The target is the DUF1330 domain-containing protein from Rhodobacterales, and the binder is a nanobody, numbered here sequentially along its chain.

Target sequence: MPKGYWIVHIKVTDPETYRRYADQAPAIVARLGGAYTVDAGHSDTVEGDASLDRHVVVGFPSYHAAVAAFRSEAYQAVVPLRQASAECFFTLAEGA

Starting nanobody: EVQLVESGGGLVQAGGSLRLSCVASGIDIEYDALAWYRQPPGNERDWVATIWRDRIYYADSVKGRFTVSRDNAKNTLYLQMNSLEPEDTATYYCWDWWNDIWGQGTLVTVSS

Here is the predicted structure of the unmutated complex.
């Protein structure tokens, strides 16, 4: 079964508030069956606009699991912290 | 073929300790995310803990009492359960993220 993914590109605009999100989100993601395959590690944008300079990829057992995790009460509870503190492109994608 | 086999469950009195094992075959647990879940009688399956690379995450209800570890040489995931309470009574399952495979479970009964 193909994996499901959160593919997120981020520019942090308020580091203190973002840290409150980042302190909580990984345990929530683990609870929901996700594993971080890219966790804002070293990156170079080699083509295009590099303004969103943090990159996160979370893998789930299926696309439906990725959608359910995103829509969950547990994850949605911390979304306001992320949205107040960062500009994001947040894509739910099915893997190959 | 990927298989996960839990063991170590049993009857224990409240305040006691128990160590569960999950032996994996067909995968290399060093390169996988692994988790413990539990299903109390008549209830839905609840997340207990996950280990992924150098990170371990615990449910609030077990934090400080339960410890996850793994032995890569034995391809085995462990759950050390201390200060057990009757609420910890459940069938405990090991879960493998890479293949989305569950073990058969091992029953833990905590008596008062």
């Amino acid at each position: 079964m193909p994996k499901g993914y959160w593919i997120v590109h981020i520019k942090v605009t308020d580091p203190e508030t973002y840290r409150r999100y980042a302190d909580q989100a990984p345990a929530i993601v683990a609870r929901l069956g996700g594993a971080y395959t890219v966790d804002a590690g070293h990156s170079d944008t080699v083509e295009g606009d590099a303004s969103l300079d943090r990159h996160v990829v979370v893998g789930f057992p299926s696309y439906h699991a990725a959608v359910a995790a995103f829509r969950s009460e547990a994850y949605q509870a911390v979304v306001p912290l992320r949205q107040a503190s960062a500009e994001c492109f947040f894509t739910l994608a099915e893997g190959a | 073929e990927v298989q996960l086999v839990e063991s170590g469950g049993g009857l224990v009195q409240a305040g006691g300790s128990l160590r569960l094992s999950c032996v994996a075959s067909g995968i290399d647990i060093e390169y996988d995310a692994l988790a413990w879940y539990r299903q109390p009688p008549g209830n839905e399956r609840d997340w207990v803990a996950t280990i992924w690379r150098d990170r371990i995450y615990y449910a609030d209800s077990v934090k400080g009492r339960f410890t996850v570890s793994r032995d890569n040489a034995k391809n085995t995931l462990y759950l050390q359960m201390n200060s057990l309470e009757p609420e910890d009574t459940a069938t405990y399952y090991c879960w493998d993220w890479w293949n989305d495979i569950w073990g058969q479970g091992t029953l833990v009964t905590v008596s008062s």

The structures and the binding effects described here are all computed estimates, not measurements, and only experiments could confirm them.

## Mutant 1: positions 55, 57 and 100

The first mutant combines three edits to the starting design: arginine 55 to leucine, tyrosine 57 to phenylalanine and aspartate 100 to glutamate. Together they are predicted to be severely damaging, and the starting design remains the current lead. In that lead, Arg55 and Tyr57 sit in CDR2, where Arg55 forms a salt bridge with the target's Asp39 and Tyr57 packs against target residues Pro26, Ala27 and Ala30. Asp100, in CDR3, packs against the target's Pro61. The mutant has no reliably predicted pose, so its new contacts cannot be read. One likely factor is that leucine has no charge to pair with Asp39, but the three edits are not separated.

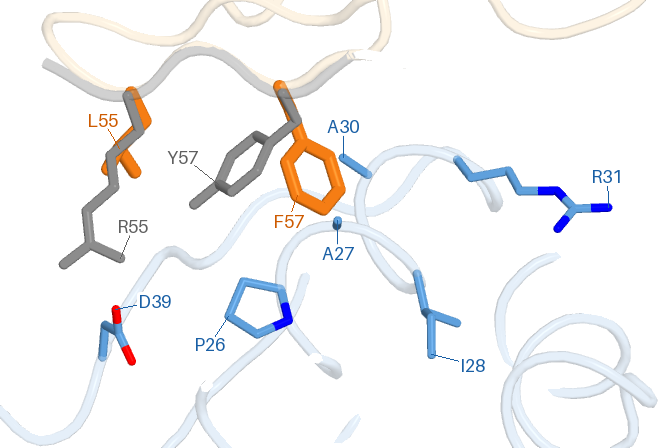
Arginine 55 to leucine and tyrosine 57 to phenylalanine, laid onto the earlier design's pose near target residues Pro26, Ala27, Ala30 and Asp39, with the old side chains in gray, the new ones in orange and the target's residues in blue. Dashes in these pictures mark polar contacts in a single prediction; the discussion ignores those that don't recur across predictions.

## Mutant 2: positions 50 and 57

Threonine 50 to isoleucine is paired with tyrosine 57 to leucine. The pair is predicted to destabilize the complex strongly, so the lead does not change. Both residues belong to CDR2 and both touch the target's Ala30, with Tyr57 also reaching Pro26 and Ala27. Once again the binding pose is too uncertain to show what replaces these contacts. Leucine is greasy enough for an alanine-rich surface but lacks tyrosine's aromatic ring and hydroxyl, which may matter here. The isoleucine could equally be at fault.

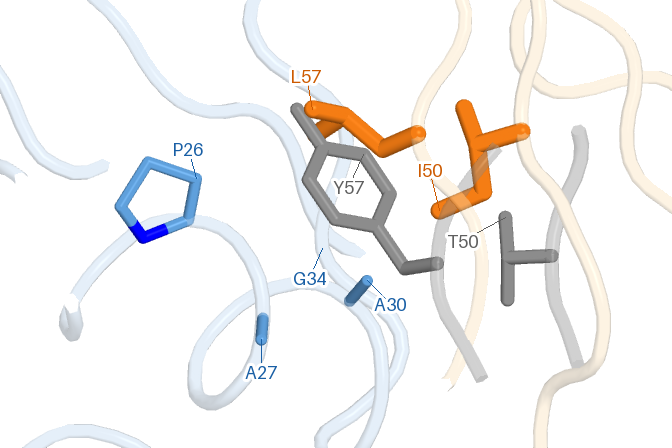
Threonine 50 to isoleucine and tyrosine 57 to leucine, shown with target residues Pro26, Ala27, Ala30 and Gly34.

## Mutant 3: positions 95 and 98

Two CDR3 tryptophans are edited here: tryptophan 95 to tyrosine and tryptophan 98 to glutamine. The outcome is predicted to be heavily damaging, and the current lead stands. Trp95 packs against the target's Gly33 and Pro61, while Trp98 contributes a hydrogen bond from its own backbone to the target's Lys3. The model finds no dependable placement for the mutant. Tyrosine is aromatic but smaller than tryptophan, so weaker filling of the space beside Gly33 and Pro61 is a plausible cause, though this pair cannot prove it.

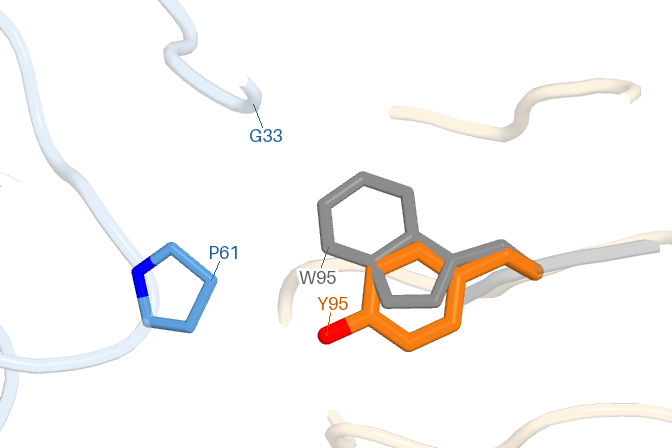
Tryptophan 95 to tyrosine, laid onto the earlier design's pose beside target residues Gly33 and Pro61.

## Mutant 4: positions 97 and 100

Tryptophan 97 to aspartate is joined by aspartate 100 to isoleucine. This mutant, too, is predicted to be far worse than the current lead and is set aside. Trp97, in CDR3, has the most varied role in the interface. It packs against the target's Lys3, Ala35, Gly59 and Pro61, its side chain hydrogen-bonds to the backbone of Gly33 and Gly59, and its own backbone bonds to Lys3. Asp100 adds packing on Pro61. No trustworthy pose emerges after the edits. Aspartate is small and charged, and probably cannot replace the broad packing of an indole ring; the share due to isoleucine 100 is unknown.

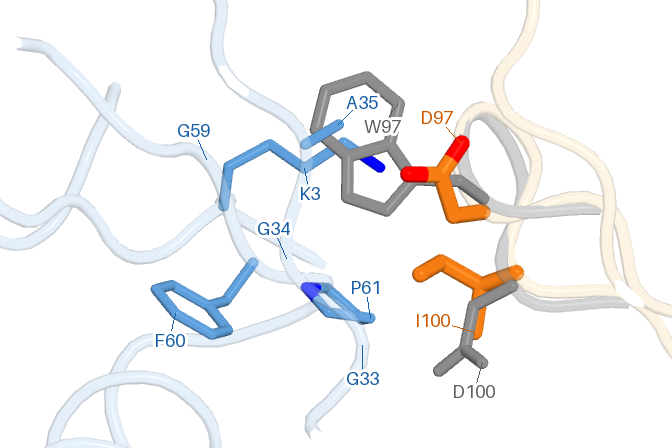
Tryptophan 97 to aspartate and aspartate 100 to isoleucine, laid onto the earlier design's pose near target residues Lys3, Gly33, Ala35, Gly59 and Pro61.

## Mutant 5: positions 57 and 98

The edits are tyrosine 57 to arginine and tryptophan 98 to phenylalanine. They are predicted to destabilize the complex by a large margin, leaving the lead as it was. Tyr57 packs on the target's Pro26, Ala27 and Ala30, and Trp98 supplies its backbone hydrogen bond to Lys3. The mutant's contacts cannot be assigned with confidence. Arginine brings a positive charge to a mostly nonpolar patch, which may be unfavorable, but the second edit leaves that unproven.

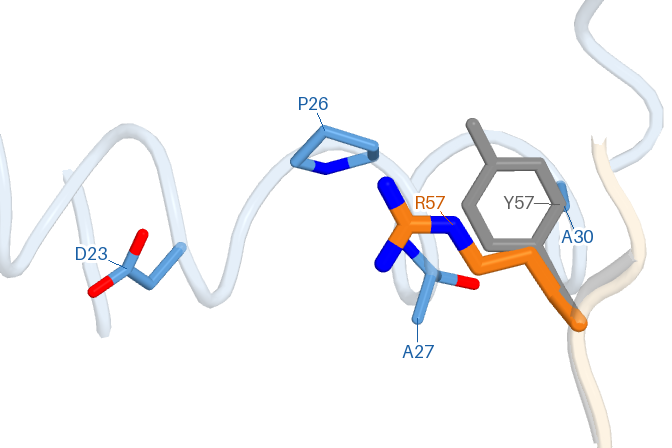
Tyrosine 57 to arginine, laid onto the earlier design's pose near target residues Asp23, Pro26, Ala27 and Ala30.

## Mutant 6: positions 33 and 52

Alanine 33 to glutamine, in CDR1, is combined with tryptophan 52 to glycine, in CDR2. The pair is predicted to be advantageous, a plain improvement, and this mutant becomes the current lead. Ala33 makes only marginal contact with the target's Ala35. Gln33 packs against Ala35 properly, and its side chain hydrogen-bonds to the backbone of Gly34. Trp52 had packed on the same Ala35 and bonded through its side chain to the backbone of Tyr36; Gly52 has no lasting contact. The longer, polar glutamine appears to compensate for the lost tryptophan, although neither edit is tested alone.

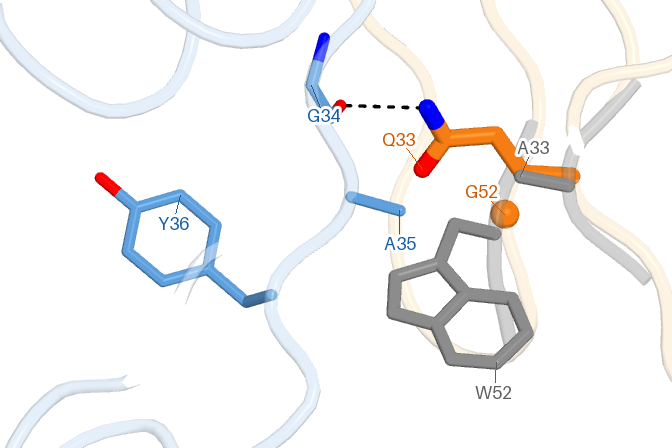
Alanine 33 to glutamine and tryptophan 52 to glycine, shown with target residues Gly34, Ala35 and Tyr36.

## Mutant 7: positions 50, 57 and 100

Built on the new lead, this mutant carries threonine 50 to lysine, tyrosine 57 to serine and aspartate 100 to glutamate. It is predicted to be greatly damaging and is not carried forward. Before the edits, Thr50 rests on the target's Ala30, Tyr57 covers Pro26, Ala27 and Ala30, and Asp100 touches Pro61. Afterwards the prediction gives no clear binding arrangement. Serine is much smaller than tyrosine, and lysine puts a charge beside an alanine; either could contribute, and the mutant cannot say which does.

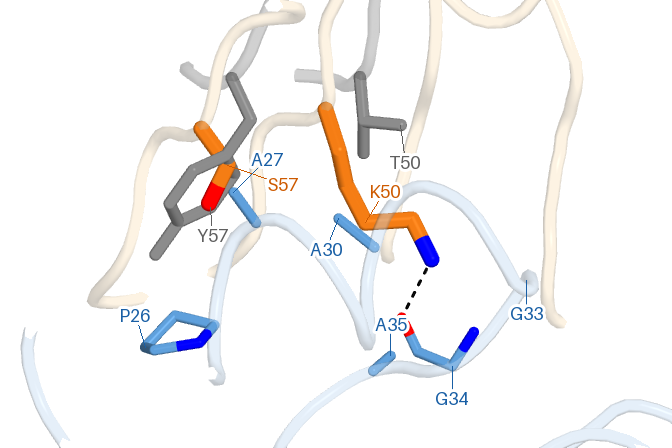
Threonine 50 to lysine and tyrosine 57 to serine, shown with target residues Pro26, Ala27, Ala30, Gly33, Gly34 and Ala35.

## Mutant 8: positions 57 and 100

Tyrosine 57 to leucine and aspartate 100 to leucine are made together. Their combined effect is predicted to be damaging, though not drastically so, and the lead is retained. This time the contacts can be read. Leu57 keeps its packing on the target's Pro26 and Ala27 but loses Ala30, while Leu100 still packs on Pro61. Elsewhere in the binder, Arg55 begins to pack on Pro26, and Trp97 loses its side-chain hydrogen bond to the backbone of Gly59. Leucine's smaller, non-aromatic side chain may explain the reduced reach at position 57.

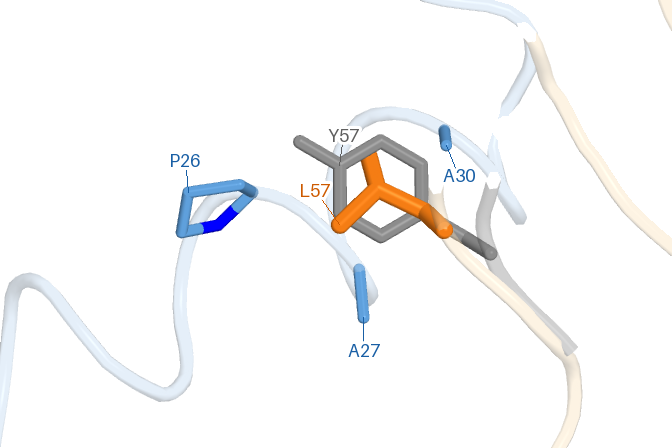
Tyrosine 57 to leucine, shown with target residues Pro26, Ala27 and Ala30.

## Mutant 9: positions 50 and 57

Threonine 50 to isoleucine and tyrosine 57 to leucine return as a pair, now on the improved lead. The result is again predicted to be strongly destabilizing, and the lead stays in place. Thr50 and Tyr57 both still contact the target's Ala30 before the edits, and no confident arrangement survives them. In the previous mutant, leucine 57 without isoleucine 50 costs less and leaves a readable interface. That comparison hints that the bulkier isoleucine adds to the harm, although the two mutants also differ at position 100.

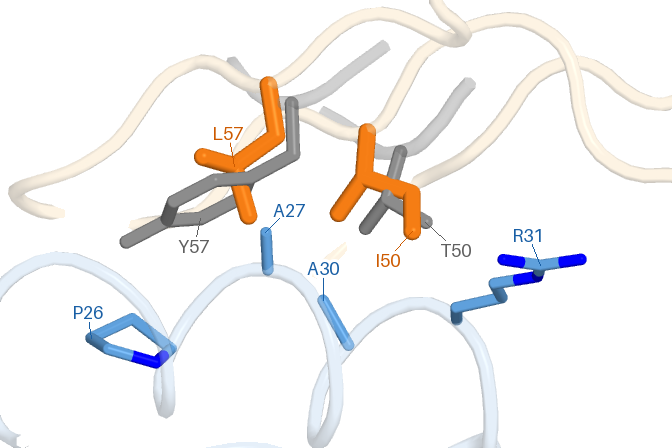
Threonine 50 to isoleucine and tyrosine 57 to leucine in the newer lead, shown with target residues Pro26, Ala27, Ala30 and Arg31.

## Mutant 10: positions 31 and 99

Tyrosine 31 to aspartate, in CDR1, accompanies asparagine 99 to glutamate, in CDR3. The two edits are predicted to stabilize the complex, a plain gain, and the mutant takes over as the current lead. Neither Tyr31 nor Asn99 has a lasting contact with the target, and neither do Asp31 and Glu99. Both edits add negative charge to the binder, but the contacts do not explain the improvement.

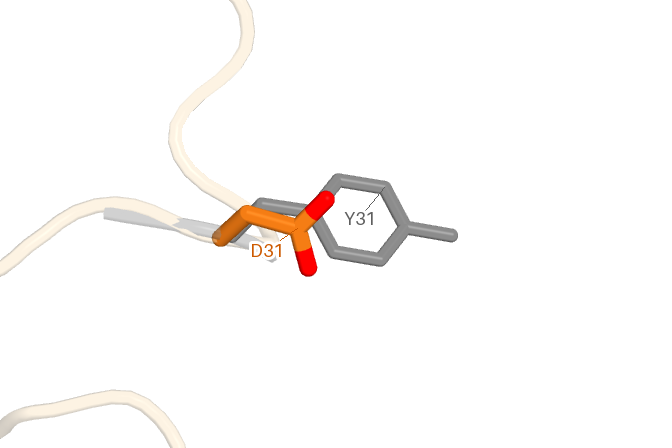
Tyrosine 31 to aspartate, with no target residue close enough to be drawn.

## Mutant 11: positions 53 and 56

Two CDR2 edits follow: arginine 53 to glycine and isoleucine 56 to lysine. They are predicted to be tolerated, with essentially no change, and are not carried forward. Arg53 and Ile56 make no steady contact with the target, and their replacements make none either. That fits a neutral result, even though the edits change both size and charge.

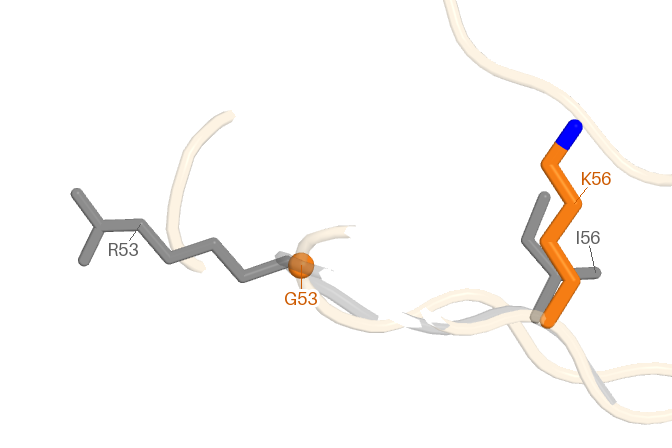
Arginine 53 to glycine and isoleucine 56 to lysine, with no target residue close enough to be drawn.

## Mutant 12: positions 57 and 100

Tyrosine 57 to serine is coupled with aspartate 100 to alanine. The mutant is predicted to be moderately damaging, so the lead holds. Ser57 keeps only its packing on the target's Ala27, losing Pro26 and Ala30, whereas Ala100 still packs on Pro61. Arg55 picks up packing on Pro26. The small serine probably cannot span the patch that tyrosine covers, and Arg55 does not appear to make up the difference.

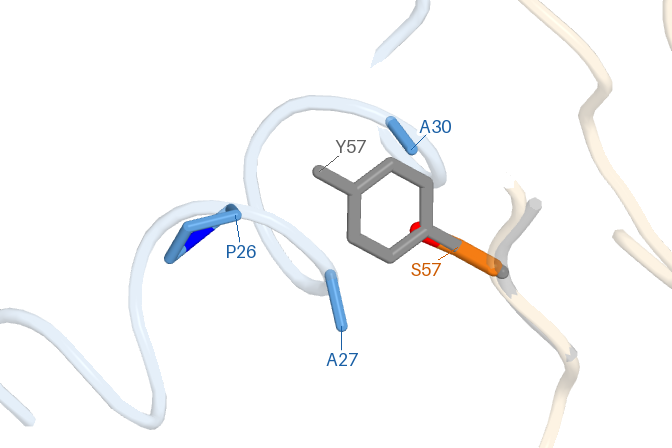
Tyrosine 57 to serine, shown with target residues Pro26, Ala27 and Ala30.

## Mutant 13: positions 33, 57 and 95

This mutant contains glutamine 33 to leucine, tyrosine 57 to arginine and tryptophan 95 to glutamate. It is predicted to be profoundly damaging and is dropped. In the lead, Gln33 packs on the target's Ala35 and bonds through its side chain to the backbone of Gly34, Tyr57 packs on Pro26, Ala27 and Ala30, and Trp95 packs on Gly33 and Pro61. The mutant's pose is unresolved. Leucine cannot make glutamine's side-chain hydrogen bond, which is one possible loss among several.

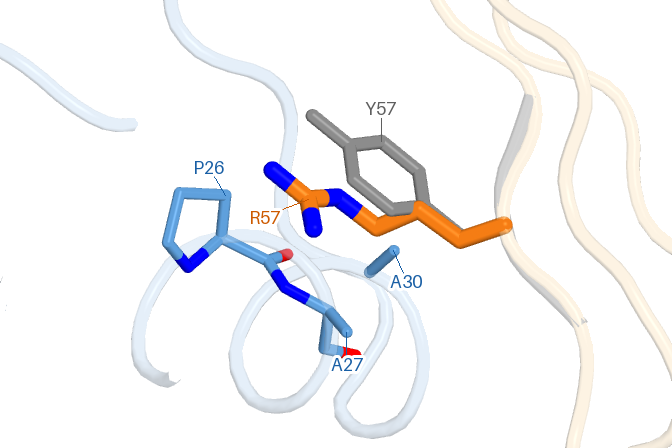
Tyrosine 57 to arginine, laid onto the earlier design's pose near target residues Pro26, Ala27 and Ala30.

## Mutant 14: positions 32, 98 and 100

The edits are aspartate 32 to histidine, in CDR1, with tryptophan 98 to glutamine and aspartate 100 to asparagine, in CDR3. Together they are predicted to be advantageous, a plain step up, and they define the new current lead. Gln98 keeps the backbone hydrogen bond to the target's Lys3, as might be expected of a bond that does not use the side chain. Position 32 has no steady contact before or after. Asn100 only grazes Pro61, and Trp97 stops packing there, so the contacts do not account for the gain.

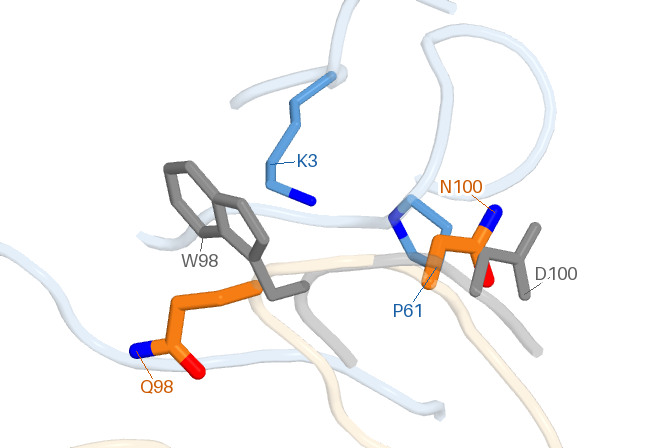
Tryptophan 98 to glutamine and aspartate 100 to asparagine, shown with target residues Lys3 and Pro61.

## Mutant 15: positions 33 and 57

Glutamine 33 to arginine and tyrosine 57 to arginine are tried together. This double edit is predicted to be highly damaging, and the lead persists. It puts at risk Gln33's hydrogen bond to the backbone of the target's Gly34 and its packing on Ala35, as well as Tyr57's packing on Pro26, Ala27 and Ala30. No interface can be read with confidence. Two added positive charges may suit these largely nonpolar surroundings poorly, but their effects are not separated.

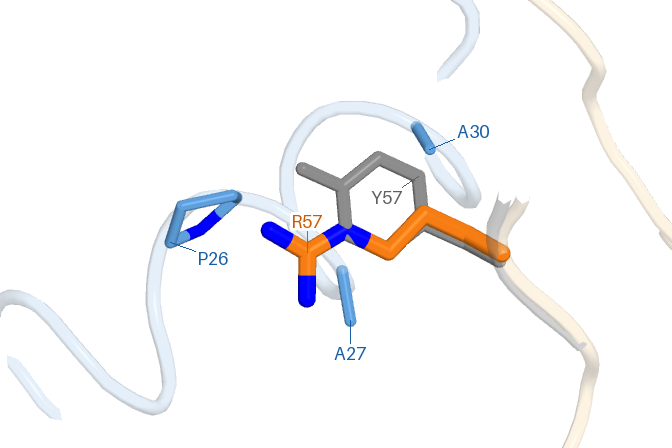
Tyrosine 57 to arginine in the newer lead, laid onto the earlier design's pose near target residues Pro26, Ala27 and Ala30.

## Mutant 16: positions 95 and 97

Tryptophan 95 to phenylalanine is combined with tryptophan 97 to glutamine. A large destabilization of the complex is predicted, and the lead is kept. Trp95 packs on the target's Gly33 and Pro61. Trp97 packs on Lys3, Ala35 and Gly59, with side-chain hydrogen bonds to the backbone of Gly33 and Gly59 and a backbone bond to Lys3. The model cannot place the mutant reliably. Glutamine is polar but has no aromatic surface, so lost packing at position 97 is a reasonable suspicion; phenylalanine 95 may also contribute.

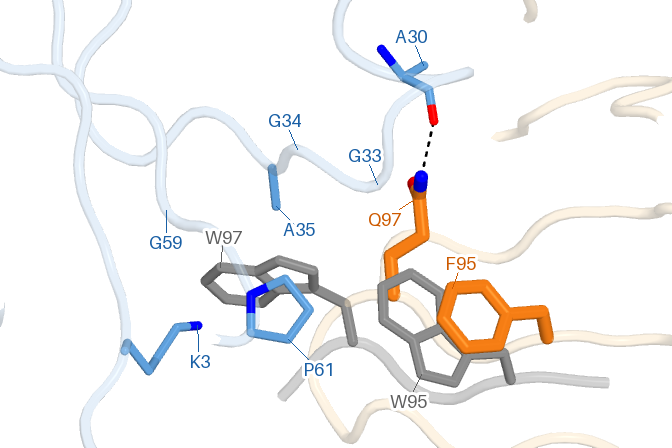
Tryptophan 95 to phenylalanine and tryptophan 97 to glutamine, shown with target residues Lys3, Gly33, Ala35, Gly59 and Pro61.

## Mutant 17: positions 57 and 98

Here tyrosine 57 to leucine meets glutamine 98 to aspartate. The mutant is predicted to be damaging to a moderate degree and does not replace the lead. Leu57 holds on to the target's Pro26 but loses Ala27 and Ala30, and Thr50 also loses its packing on Ala30. Arg55 gains packing on Pro26. Asp98 preserves the backbone hydrogen bond to Lys3, so the visible losses lie in CDR2, where leucine offers less surface than tyrosine.

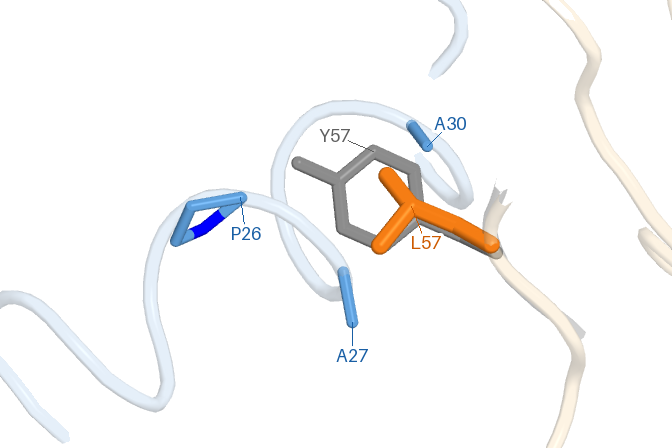
Tyrosine 57 to leucine in the newer lead, shown with target residues Pro26, Ala27 and Ala30.

## Mutant 18: positions 50 and 57

Threonine 50 to phenylalanine is made alongside tyrosine 57 to methionine. The pair is predicted to be very damaging, and the current lead is unchanged. Yet Met57 still packs on the target's Pro26, Ala27 and Ala30, and Phe50 packs on both Ala30 and Ala35. Arg55 and Asn100 gain packing on Pro26 and Pro61. The visible loss is Gln33's side-chain hydrogen bond to the backbone of Gly34. Bulky phenylalanine may disturb that neighboring contact, but the contacts alone do not explain so large a drop.

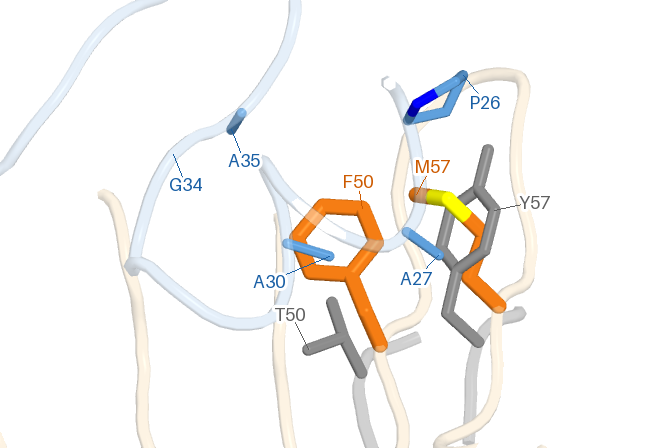
Threonine 50 to phenylalanine and tyrosine 57 to methionine, shown with target residues Pro26, Ala27, Ala30, Gly34 and Ala35.

## The overall best design

The best design overall is the lead established by mutant 14, which is predicted to be far better than the starting nanobody. It combines the edits of mutants 6, 10 and 14.

Final nanobody: EVQLVESGGGLVQAGGSLRLSCVASGIDIEDHQLAWYRQPPGNERDWVATIGRDRIYYADSVKGRFTVSRDNAKNTLYLQMNSLEPEDTATYYCWDWQENIWGQGTLVTVSS

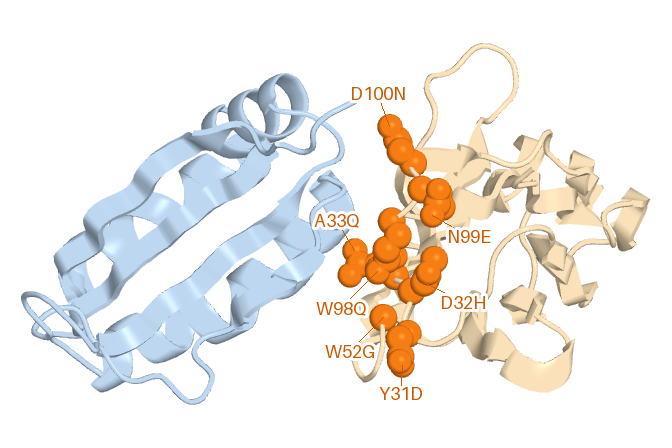
The whole final complex, with the target in pale blue, the binder in pale orange and the side chains that differ from the start as orange spheres.

## What this target favors in a binder

The predictions favor keeping tyrosine at position 57, against the target's Pro26, Ala27 and Ala30. Phenylalanine, leucine, arginine, serine and methionine all appear only in losing mutants, though always beside other edits. Threonine 50 is best left small: isoleucine, lysine and phenylalanine each accompany large losses, but never without a change at position 57.

In CDR3, the predictions favor tryptophan at 95 and 97. Position 95 faces Gly33 and Pro61, and even aromatic substitutes there belong to failing combinations. Position 97 calls for broad aromatic packing plus a side chain able to hydrogen-bond; aspartate and glutamine both coincide with large losses.

Glutamine at 33 suits the Gly34 and Ala35 region, where leucine and arginine occur only in losing mutants. Arg55 is worth keeping for its salt bridge with Asp39, although its one replacement was tested with other edits. Trp47 packs on Ala30 and Arg31 and was never varied.

Position 98 is more permissive, since its contact with Lys3 comes from the backbone and glutamine is part of an improved design. Asparagine is likewise accepted at 100. Edits away from the contacts, at 31, 32 and 99, accompany gains that the interface does not explain, so they are better treated as observations than as rules. Above all, the predictions advise against disturbing positions 50 and 57 together, or trading the tryptophans at 95 and 97 for smaller or charged residues.